Editing a nanobody against a thioesterase-like protein, round by round

Target, a fluoroacetyl-CoA-specific thioesterase-like domain-containing protein from Bacteroidota: MDSIITKGLKGEQQETVSEHSTARRYGSGNVDVYATPAMIALMETTALKSIAMYLPEGMTSVGTEVNIKHLRASAVGHHLRCESRVIEVQGRKIVFDVSVWDDELLVGHGTHTRVVVDSQKFMSQF

Starting binder, a nanobody of 113 residues: EVQLVESGGGVVQPGGSLRLSCVASRIPYGVYYMAWYRQTPGNQRDWLATINGRGYTSYADSVKGRFTVSRDNAKNTVYLQMNSLRPEDTALYYCRDLVGGYWGQGTLVTVSS

Predicted starting complex, target first:
Amino acid sequence: MDSIITKGLKGEQQETVSEHSTARRYGSGNVDVYATPAMIALMETTALKSIAMYLPEGMTSVGTEVNIKHLRASAVGHHLRCESRVIEVQGRKIVFDVSVWDDELLVGHGTHTRVVVDSQKFMSQF
Amino acid sequence: EVQLVESGGGVVQPGGSLRLSCVASRIPYGVYYMAWYRQTPGNQRDWLATINGRGYTSYADSVKGRFTVSRDNAKNTVYLQMNSLRPEDTALYYCRDLVGGYWGQGTLVTVSS
């Protein structure tokens, strides 16, 4: 594991809520607000990208756990900011604190776990 | 009605300590993601510290090492322990609920010789 991937390493990504990211479009609800699965995808990709540049060639990370709360509804057109922070590193296992913000107000928050794997070795199992 | 009530402010000499409390009532999701701010006359409120829903904390550089945020979820209370106080720490101190955007009324801290 690269020594740069330690507690406190941050990631950030922005996303604007679109008609394609609503609960109705995802099939996870009957309202035109940002879907919980879309928020989870934003959290996961933010964490993934935050460590990707520090992994050795041929290595990636795969998600193994998402444990979050979705605390505010967000209408189409809202500009969301996702933040990740490494809070634990144990061997190949990395735990992130993840949060999504609409300006100064919290939209969602929780933890996400990823495991670093060799891409070819991981895919050879299928 | 949601209310945040700060307490524990007062007058203290430089180098002294104070512990502020913020008691939340009628918040449906409890004290989940909370922050402390302070404000001097004529200025905007400055962020000082945050305690997130999982208990992780962060601090502004100006207070790091001197201030500690903590909470007691059973009492719906967040604390700010302030040590090694300086005259520039004189301000009105607020807690804020970052889920709902609610502010408390503030508690005054005066650090003077």

Residues are numbered sequentially along each chain shown, so the nanobody numbers don't follow an antibody scheme. Every structure and every outcome here is computed, and nothing has been tested in the laboratory.

The site on the target is mostly strand, with Lys69, Arg85, Ile87, Asp97, Trp101, Leu105, Leu106, His109, Gly110 and Thr111, plus Leu71, Arg72 and Glu104 from loops. It mixes greasy surface (Trp101 and the leucines) with charges of both signs. In the starting model, the binder's Tyr32 and Tyr33 (CDR1) lie against this surface, and Asn52, Arg54 and Tyr56 (CDR2) reach His109, Asp97 and Ile87. In CDR3, Arg96 forms a salt bridge with the target's Glu104, while Leu98 covers Trp101 and Val99 covers Leu71. Each round below changes the parent, meaning the best design so far.

Round 1. Q: What happens with N52F, which puts an aromatic ring in CDR2? A: Computed binding goes down, and the parent stays as it was. Asn52 hydrogen-bonds to the target's Asp97 and His109 and also rests against His109. The model can't place Phe52 with confidence, so its new contacts are unknown. One likely cost is the loss of those polar bonds, which a phenylalanine side chain can't make.

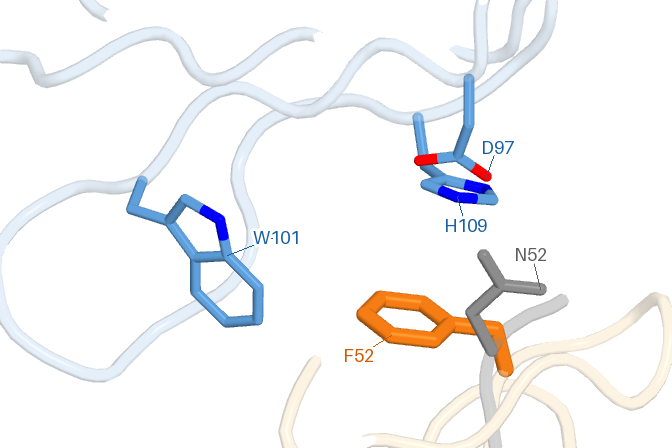
N52F in close-up, with the old side chain in gray, the new one in orange, and the target's Asp97, Trp101 and His109 in blue. In every panel, a dashed line is a polar contact in that particular model; only those that persist from model to model count as bonds in the text.

Round 2. Q: What does the pair G53E/R54N do, two neighboring positions in CDR2? A: The pair is predicted to be advantageous, and both substitutions carry forward. Gly53 made only slight contact with the target's His109, whereas Glu53 packs against it. Arg54 did pack there, and Asn54 now only grazes it. The binder's Tyr37 also gains a hydrogen bond to Glu104. An acidic side chain may suit a patch that holds His109 and Lys69, but the two changes were made together and can't be credited separately.

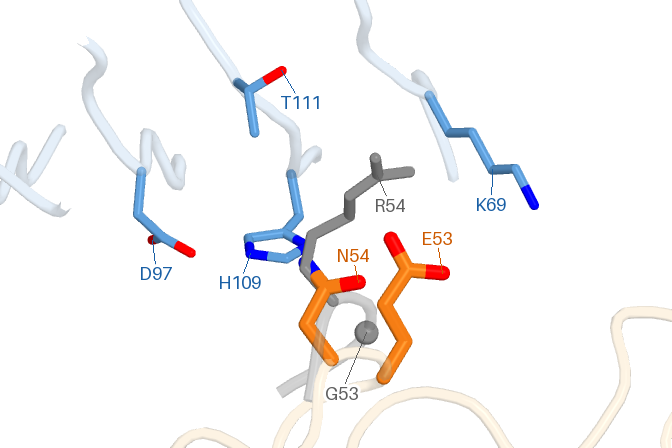
G53E and R54N in close-up, with the target's Lys69, Asp97, His109 and Thr111.

Round 3. Q: How does the parent respond to Y33F/N52F/G100Y, one substitution in each CDR? A: By the model it is more likely to bind, and all three are kept. Phe52 now packs on the target's Trp101, Leu106 and His109, replacing Asn52's bond to Asp97. Phe33 covers Leu71 and Leu106, Tyr29 joins it on Leu71, and Glu53 gains a salt bridge with Lys69. Tyr32 gives up its contacts with Lys69, Leu71 and Leu106, and Tyr100 does little more than Gly100 did. The gain probably reflects more greasy contact overall. N52F lost in the first round, so its value seems to depend on its surroundings.

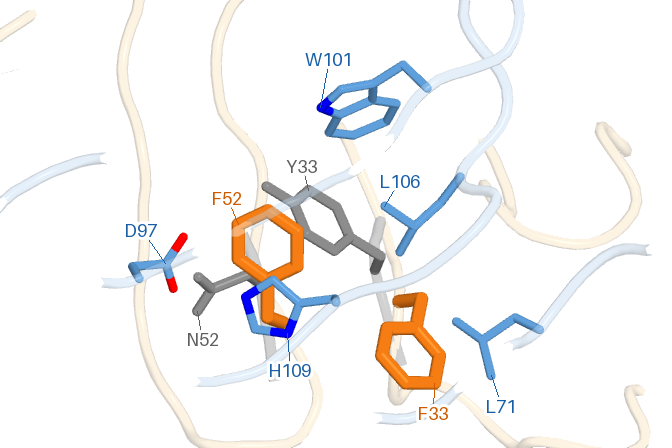
Y33F and N52F in close-up, with the target's Leu71, Asp97, Trp101, Leu106 and His109.

Round 4. Q: Can CDR1 take a larger aromatic, F33W? A: Computed binding falls steeply, so Phe33 stays. Phe33 sits on the target's Leu71 and Leu106, and the model finds no reliable placement for Trp33. Both side chains are aromatic and greasy, so the extra bulk is the likelier problem.

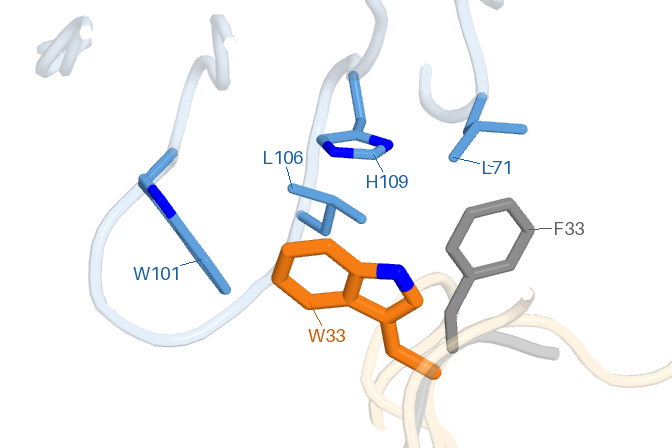
F33W in close-up, with the target's Leu71, Trp101, Leu106 and His109.

Round 5. Q: What follows from Y29N/Y56F/Y100H, again one substitution per CDR? A: The trio is predicted to be damaging, and none of it is kept. Tyr29 loses its place on the target's Leu71, since Asn29 makes no lasting contact. Phe56 holds on to Ile87 and adds Asp97, while position 100 only brushes Arg72 either way. Putting a small polar side chain opposite a leucine may explain the drop, though the three weren't separated.

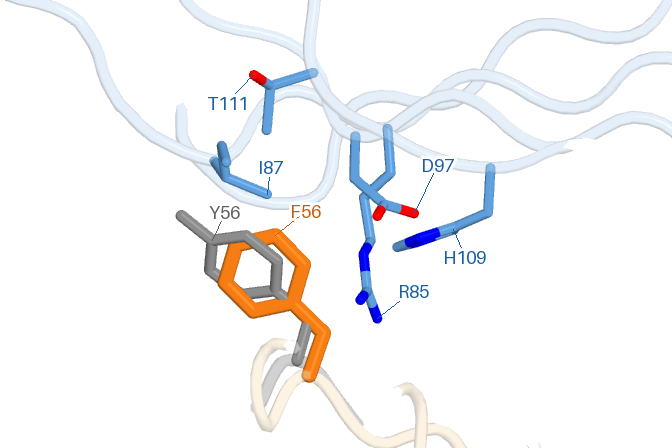
Y56F in close-up, with the target's Arg85, Ile87, Asp97, His109 and Thr111.

Round 6. Q: What if the ring at position 52 gives way to a small side chain, F52T? A: By the model this variant is less likely to bind, and Phe52 remains. Phe52 covers the target's Trp101, Leu106 and His109, but Thr52 holds none of them. The whole pose shifts: Tyr32 regains Leu71, Leu106 and a hydrogen bond to His109, while Glu53 loses its salt bridge with Lys69 and Phe33 slips off Leu71. Threonine is probably too small and too polar to fill the ring's place.

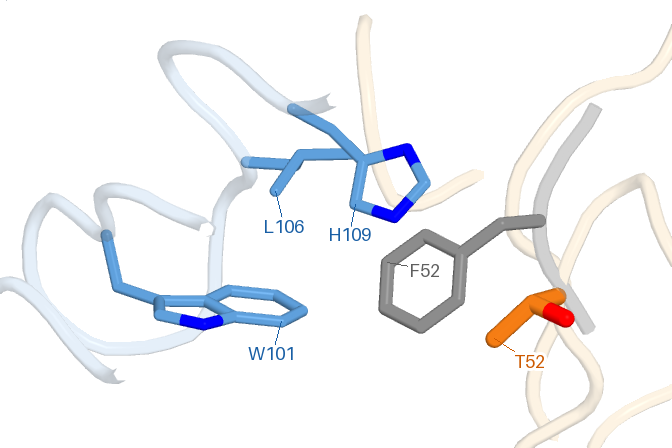
F52T in close-up, with the target's Trp101, Leu106 and His109.

Round 7. Q: Does N54D, nearly the same size but now charged, change anything? A: Yes, computed binding drops sharply, and Asn54 stays. Asn54 lies at the edge of the target's Asp97, His109 and Thr111, touching each only lightly. The model has no trustworthy position for Asp54. As the two side chains are so alike in size, the new negative charge near Asp97 is the natural suspect.

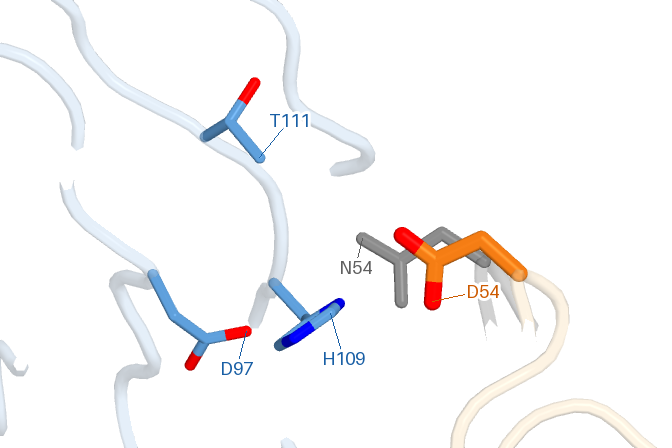
N54D in close-up, laid onto the parent's pose, with the target's Asp97, His109 and Thr111.

Round 8. Q: How does the design take S58G/R96A/L98P, one substitution in CDR2 and two in CDR3? A: The set is predicted to be very damaging, and the parent is unchanged. Arg96 forms the salt bridge with the target's Glu104, and Leu98 packs on Trp101 while its backbone bonds to that of Leu106. Ser58 merely skims Arg85. None of the replacements is placed with confidence. Alanine can't form a salt bridge, which probably accounts for part of the loss, but the shares can't be divided.

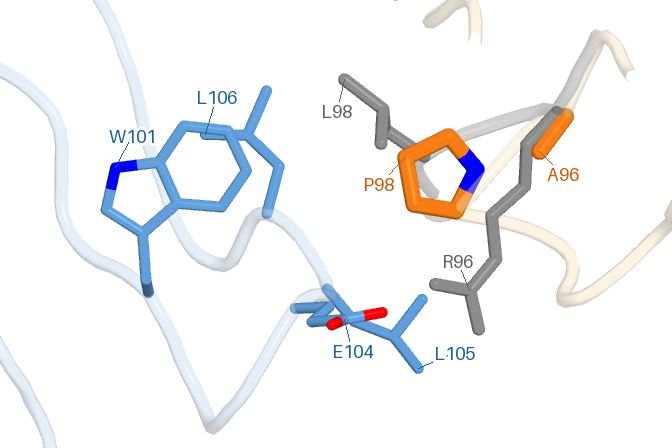
R96A and L98P in close-up, laid onto the parent's pose, with the target's Trp101, Glu104, Leu105 and Leu106.

Round 9. Q: What becomes of Y29F/F52L/Y56T, which trims three aromatic side chains? A: The model rates it much less likely to bind, and the parent holds. The originals cover the target's Leu71 (Tyr29), Trp101, Leu106 and His109 (Phe52), and Ile87 (Tyr56). No dependable pose emerges for the replacements. Leu52 is still greasy, so less aromatic surface overall is a reasonable guess at the cause, with no single change to blame.

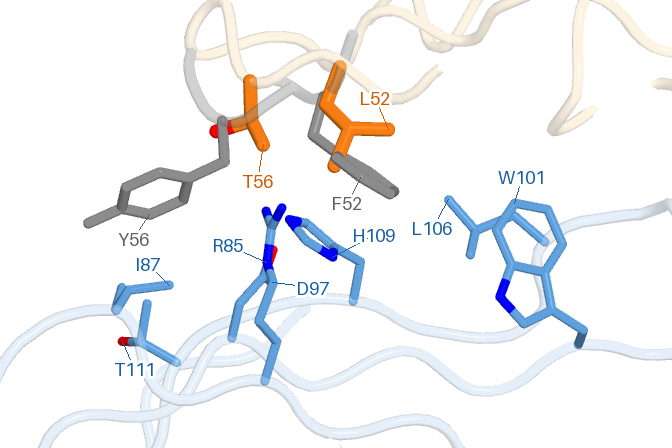
F52L and Y56T in close-up, with the target's Arg85, Ile87, Asp97, Trp101, Leu106, His109 and Thr111.

Round 10. Q: And F33Y/F52D/E53S, which makes this part of the binder more polar? A: Computed binding goes down by a large margin, and all three are dropped. Tyr33 reaches the target's Trp101, Leu106 and His109, and Tyr32 returns to Lys69, Leu71 and Leu106. Against that, Asp52 sits near Asp97, Ser53 swaps the salt bridge with Lys69 for a hydrogen bond to His109, and Tyr56 leaves Ile87. Like charges at 52 and 97 probably hurt, alongside the lost salt bridge.

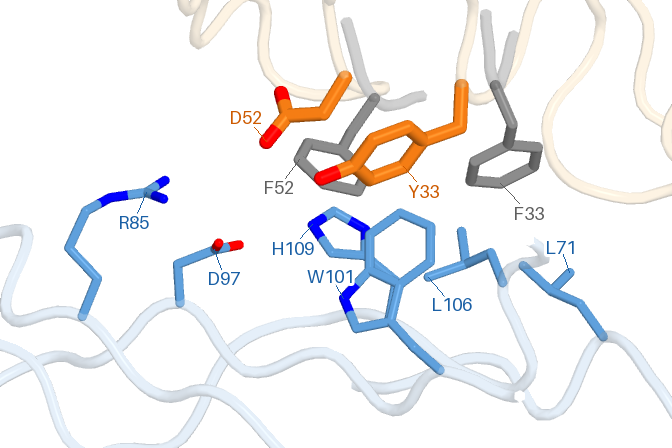
F33Y and F52D in close-up, with the target's Leu71, Arg85, Asp97, Trp101, Leu106 and His109.

Round 11. Q: What does Y32E do, an acid in place of an aromatic in CDR1? A: It is predicted to be advantageous, and Glu32 joins the parent. Neither Tyr32 in this parent nor Glu32 keeps a lasting contact with the target. The visible change is next door in space, where Glu53 trades its salt bridge with Lys69 for packing and a hydrogen bond on His109. These contacts don't really explain the gain.

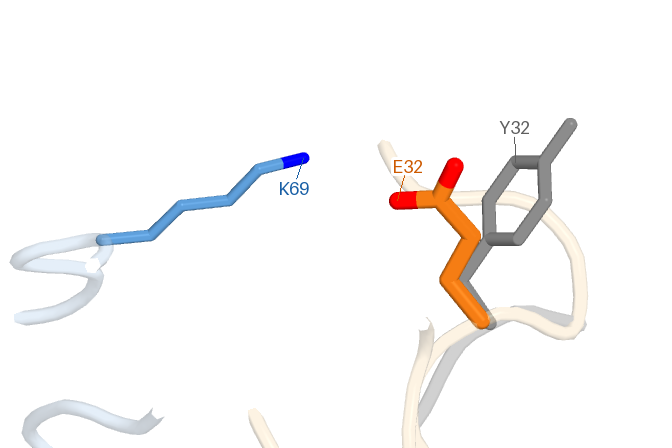
Y32E in close-up, with the target's Lys69.

Round 12. Q: How does F52D/Y56S/S58D fare, all within CDR2? A: It is predicted to be severely damaging, so the parent stands. Phe52 covers the target's Trp101, Leu106 and His109, and Tyr56 covers Ile87 and Asp97. The model isn't sure where any of the new side chains go. Two added acids in a loop that faces Asp97 are a plausible cause, as is the loss of two rings.

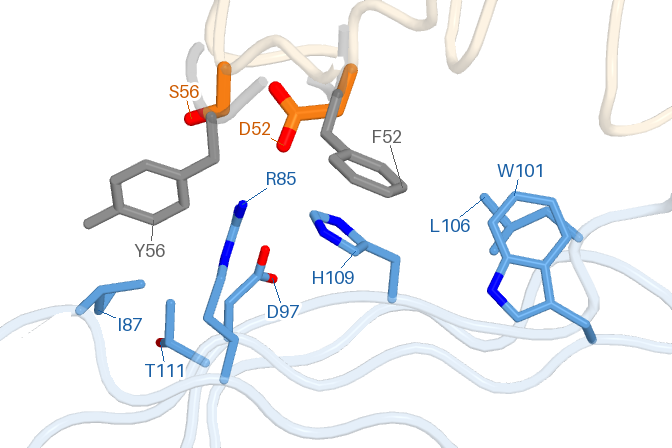
F52D and Y56S in close-up, with the target's Arg85, Ile87, Asp97, Trp101, Leu106, His109 and Thr111.

Round 13. Q: Would F33I/F52Y/L98H serve as well, with one substitution per CDR? A: By the model it is far less likely to bind, and nothing is kept. At stake are Phe33 on the target's Leu71 and Leu106, Phe52 on Trp101, Leu106 and His109, and Leu98 on Trp101. The variant's pose is too uncertain to compare. Tyr52 and His98 are both more polar than what they replace, which may sit badly on greasy surface.

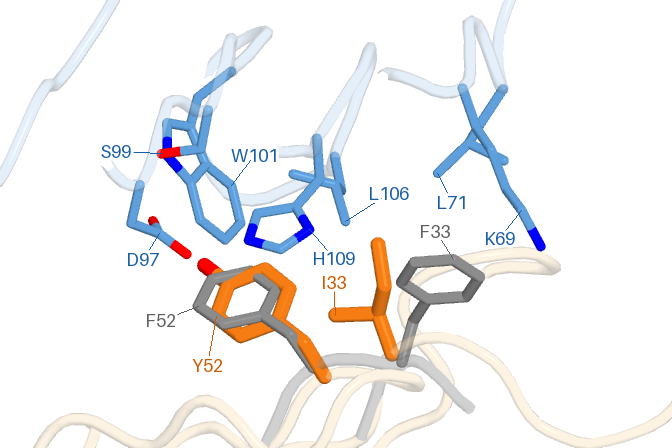
F33I and F52Y in close-up, laid onto the parent's pose, with the target's Lys69, Leu71, Asp97, Ser99, Trp101, Leu106 and His109.

Round 14. Q: Can the end of CDR2 carry a big ring, T57W? A: Computed binding goes down, and Thr57 stays. The backbone of Thr57 hydrogen-bonds to the target's Arg85. With Trp57 that bond is gone and only a light touch remains. The bulk of tryptophan may disturb the backbone here.

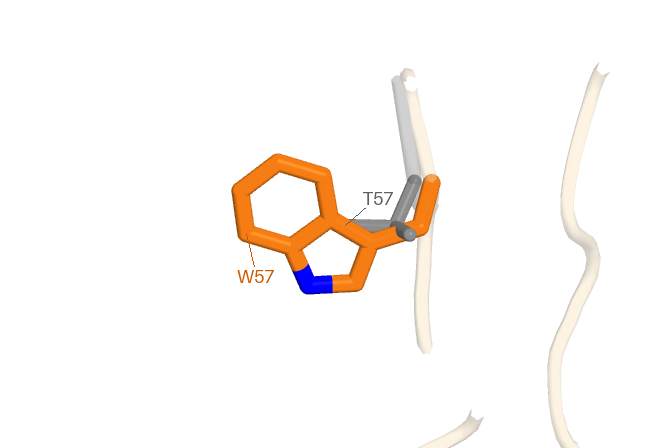
T57W in close-up, where no target residue is close enough to be drawn.

Round 15. Q: What about F33P, a rigid residue in CDR1? A: It is predicted to be damaging, and Phe33 remains. Pro33 still packs on the target's Leu71 and Leu106, but Tyr29 lets go of Leu71. Proline is smaller and not aromatic, so it probably covers the leucines less well.

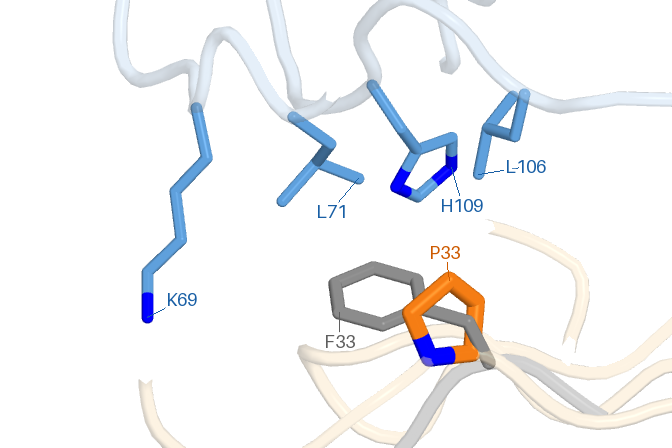
F33P in close-up, with the target's Lys69, Leu71, Leu106 and His109.

Round 16. Q: What is the effect of F52E/N54Y/Y56H, three more substitutions in CDR2? A: A large fall in computed binding, so the parent is untouched. The model gives no firm pose for the new side chains. Phe52's cover over the target's Trp101, Leu106 and His109 is in doubt, as is Tyr56's over Ile87 and Asp97. A charged Glu52 is a poor match for greasy surface and may also repel Asp97, though its two companions could share the blame.

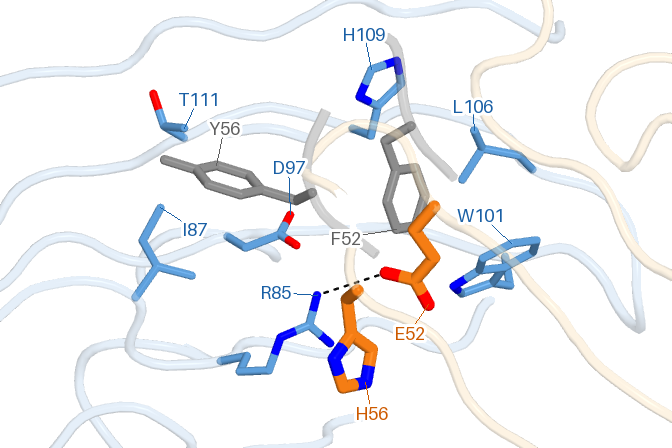
F52E and Y56H in close-up, with the target's Arg85, Ile87, Asp97, Trp101, Leu106, His109 and Thr111.

Round 17. Q: Finally, what does F33Y/E53S/N54R do, across CDR1 and CDR2? A: The model puts it far below the parent, and all three are rejected. Tyr33 keeps Phe33's contacts with the target's Leu71 and Leu106. Ser53, however, loses both the packing and the hydrogen bond that Glu53 has on His109, and Arg54 only grazes Asn67 and Thr111. Losing the acid at 53 is the clearest change, but not a proven cause.

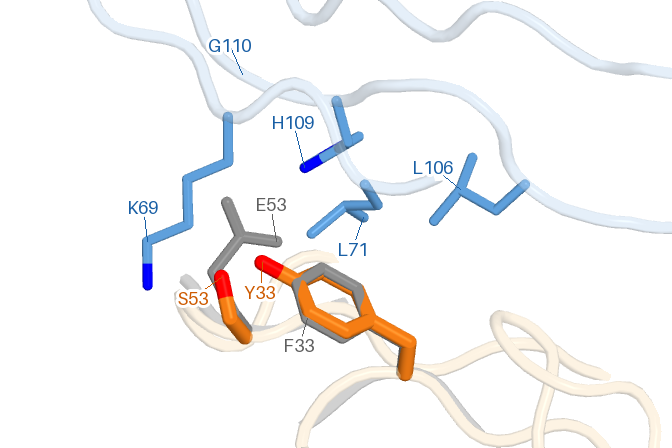
F33Y and E53S in close-up, with the target's Lys69, Leu71, Leu106, His109 and Gly110.

The best design overall is the parent from round 11, which carries Y32E, Y33F, N52F, G53E, R54N and G100Y: EVQLVESGGGVVQPGGSLRLSCVASRIPYGVEFMAWYRQTPGNQRDWLATIFENGYTSYADSVKGRFTVSRDNAKNTVYLQMNSLRPEDTALYYCRDLVYGYWGQGTLVTVSS

It is predicted to bind far better than the starting nanobody, through an interface modeled with moderate confidence.

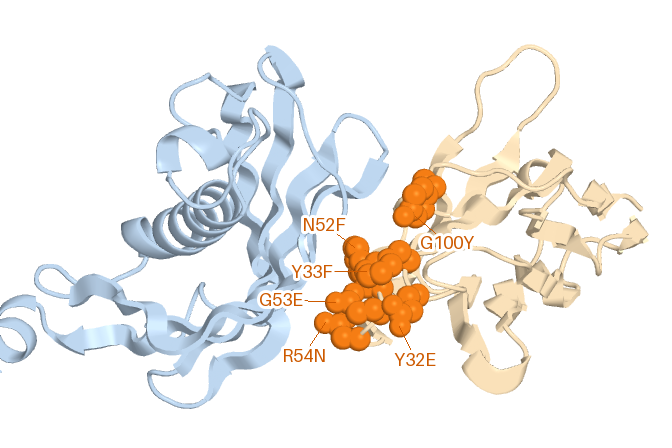
The whole final complex, with the target in pale blue, the binder in pale orange, and the side chains that differ from the start as orange spheres.

What does this target want from a binder? The predictions favor an aromatic, greasy center. Position 52 should be phenylalanine, over the target's Trp101, Leu106 and His109. Once it was in place, threonine alone lowered predicted binding, as did every group containing leucine, tyrosine or an acid there. Yet the same phenylalanine failed in the original parent, so it needs the right neighbors. Position 33 also favors phenylalanine, on Leu71 and Leu106: tryptophan and proline each did worse alone, and tyrosine and isoleucine did worse in company.

Around that center, charge needs care. Glutamate suits position 53, near His109 and Lys69, and both groups that replaced it with serine fell far. Position 54 favors neutral asparagine, because aspartate alone was very costly beside Asp97. Acids are best kept away from position 52 too. Glutamate at position 32 helps by the model, for reasons the contacts don't show.

The remaining advice is less certain. Tyr29 on Leu71, Tyr56 on Ile87 and Asp97, Arg96 with Glu104, and Leu98 on Trp101 all look worth keeping, but they were changed only in groups. Val99, on Leu71 and Arg72, was never changed. Thr57 is better left alone, since tryptophan there cost the backbone bond to Arg85.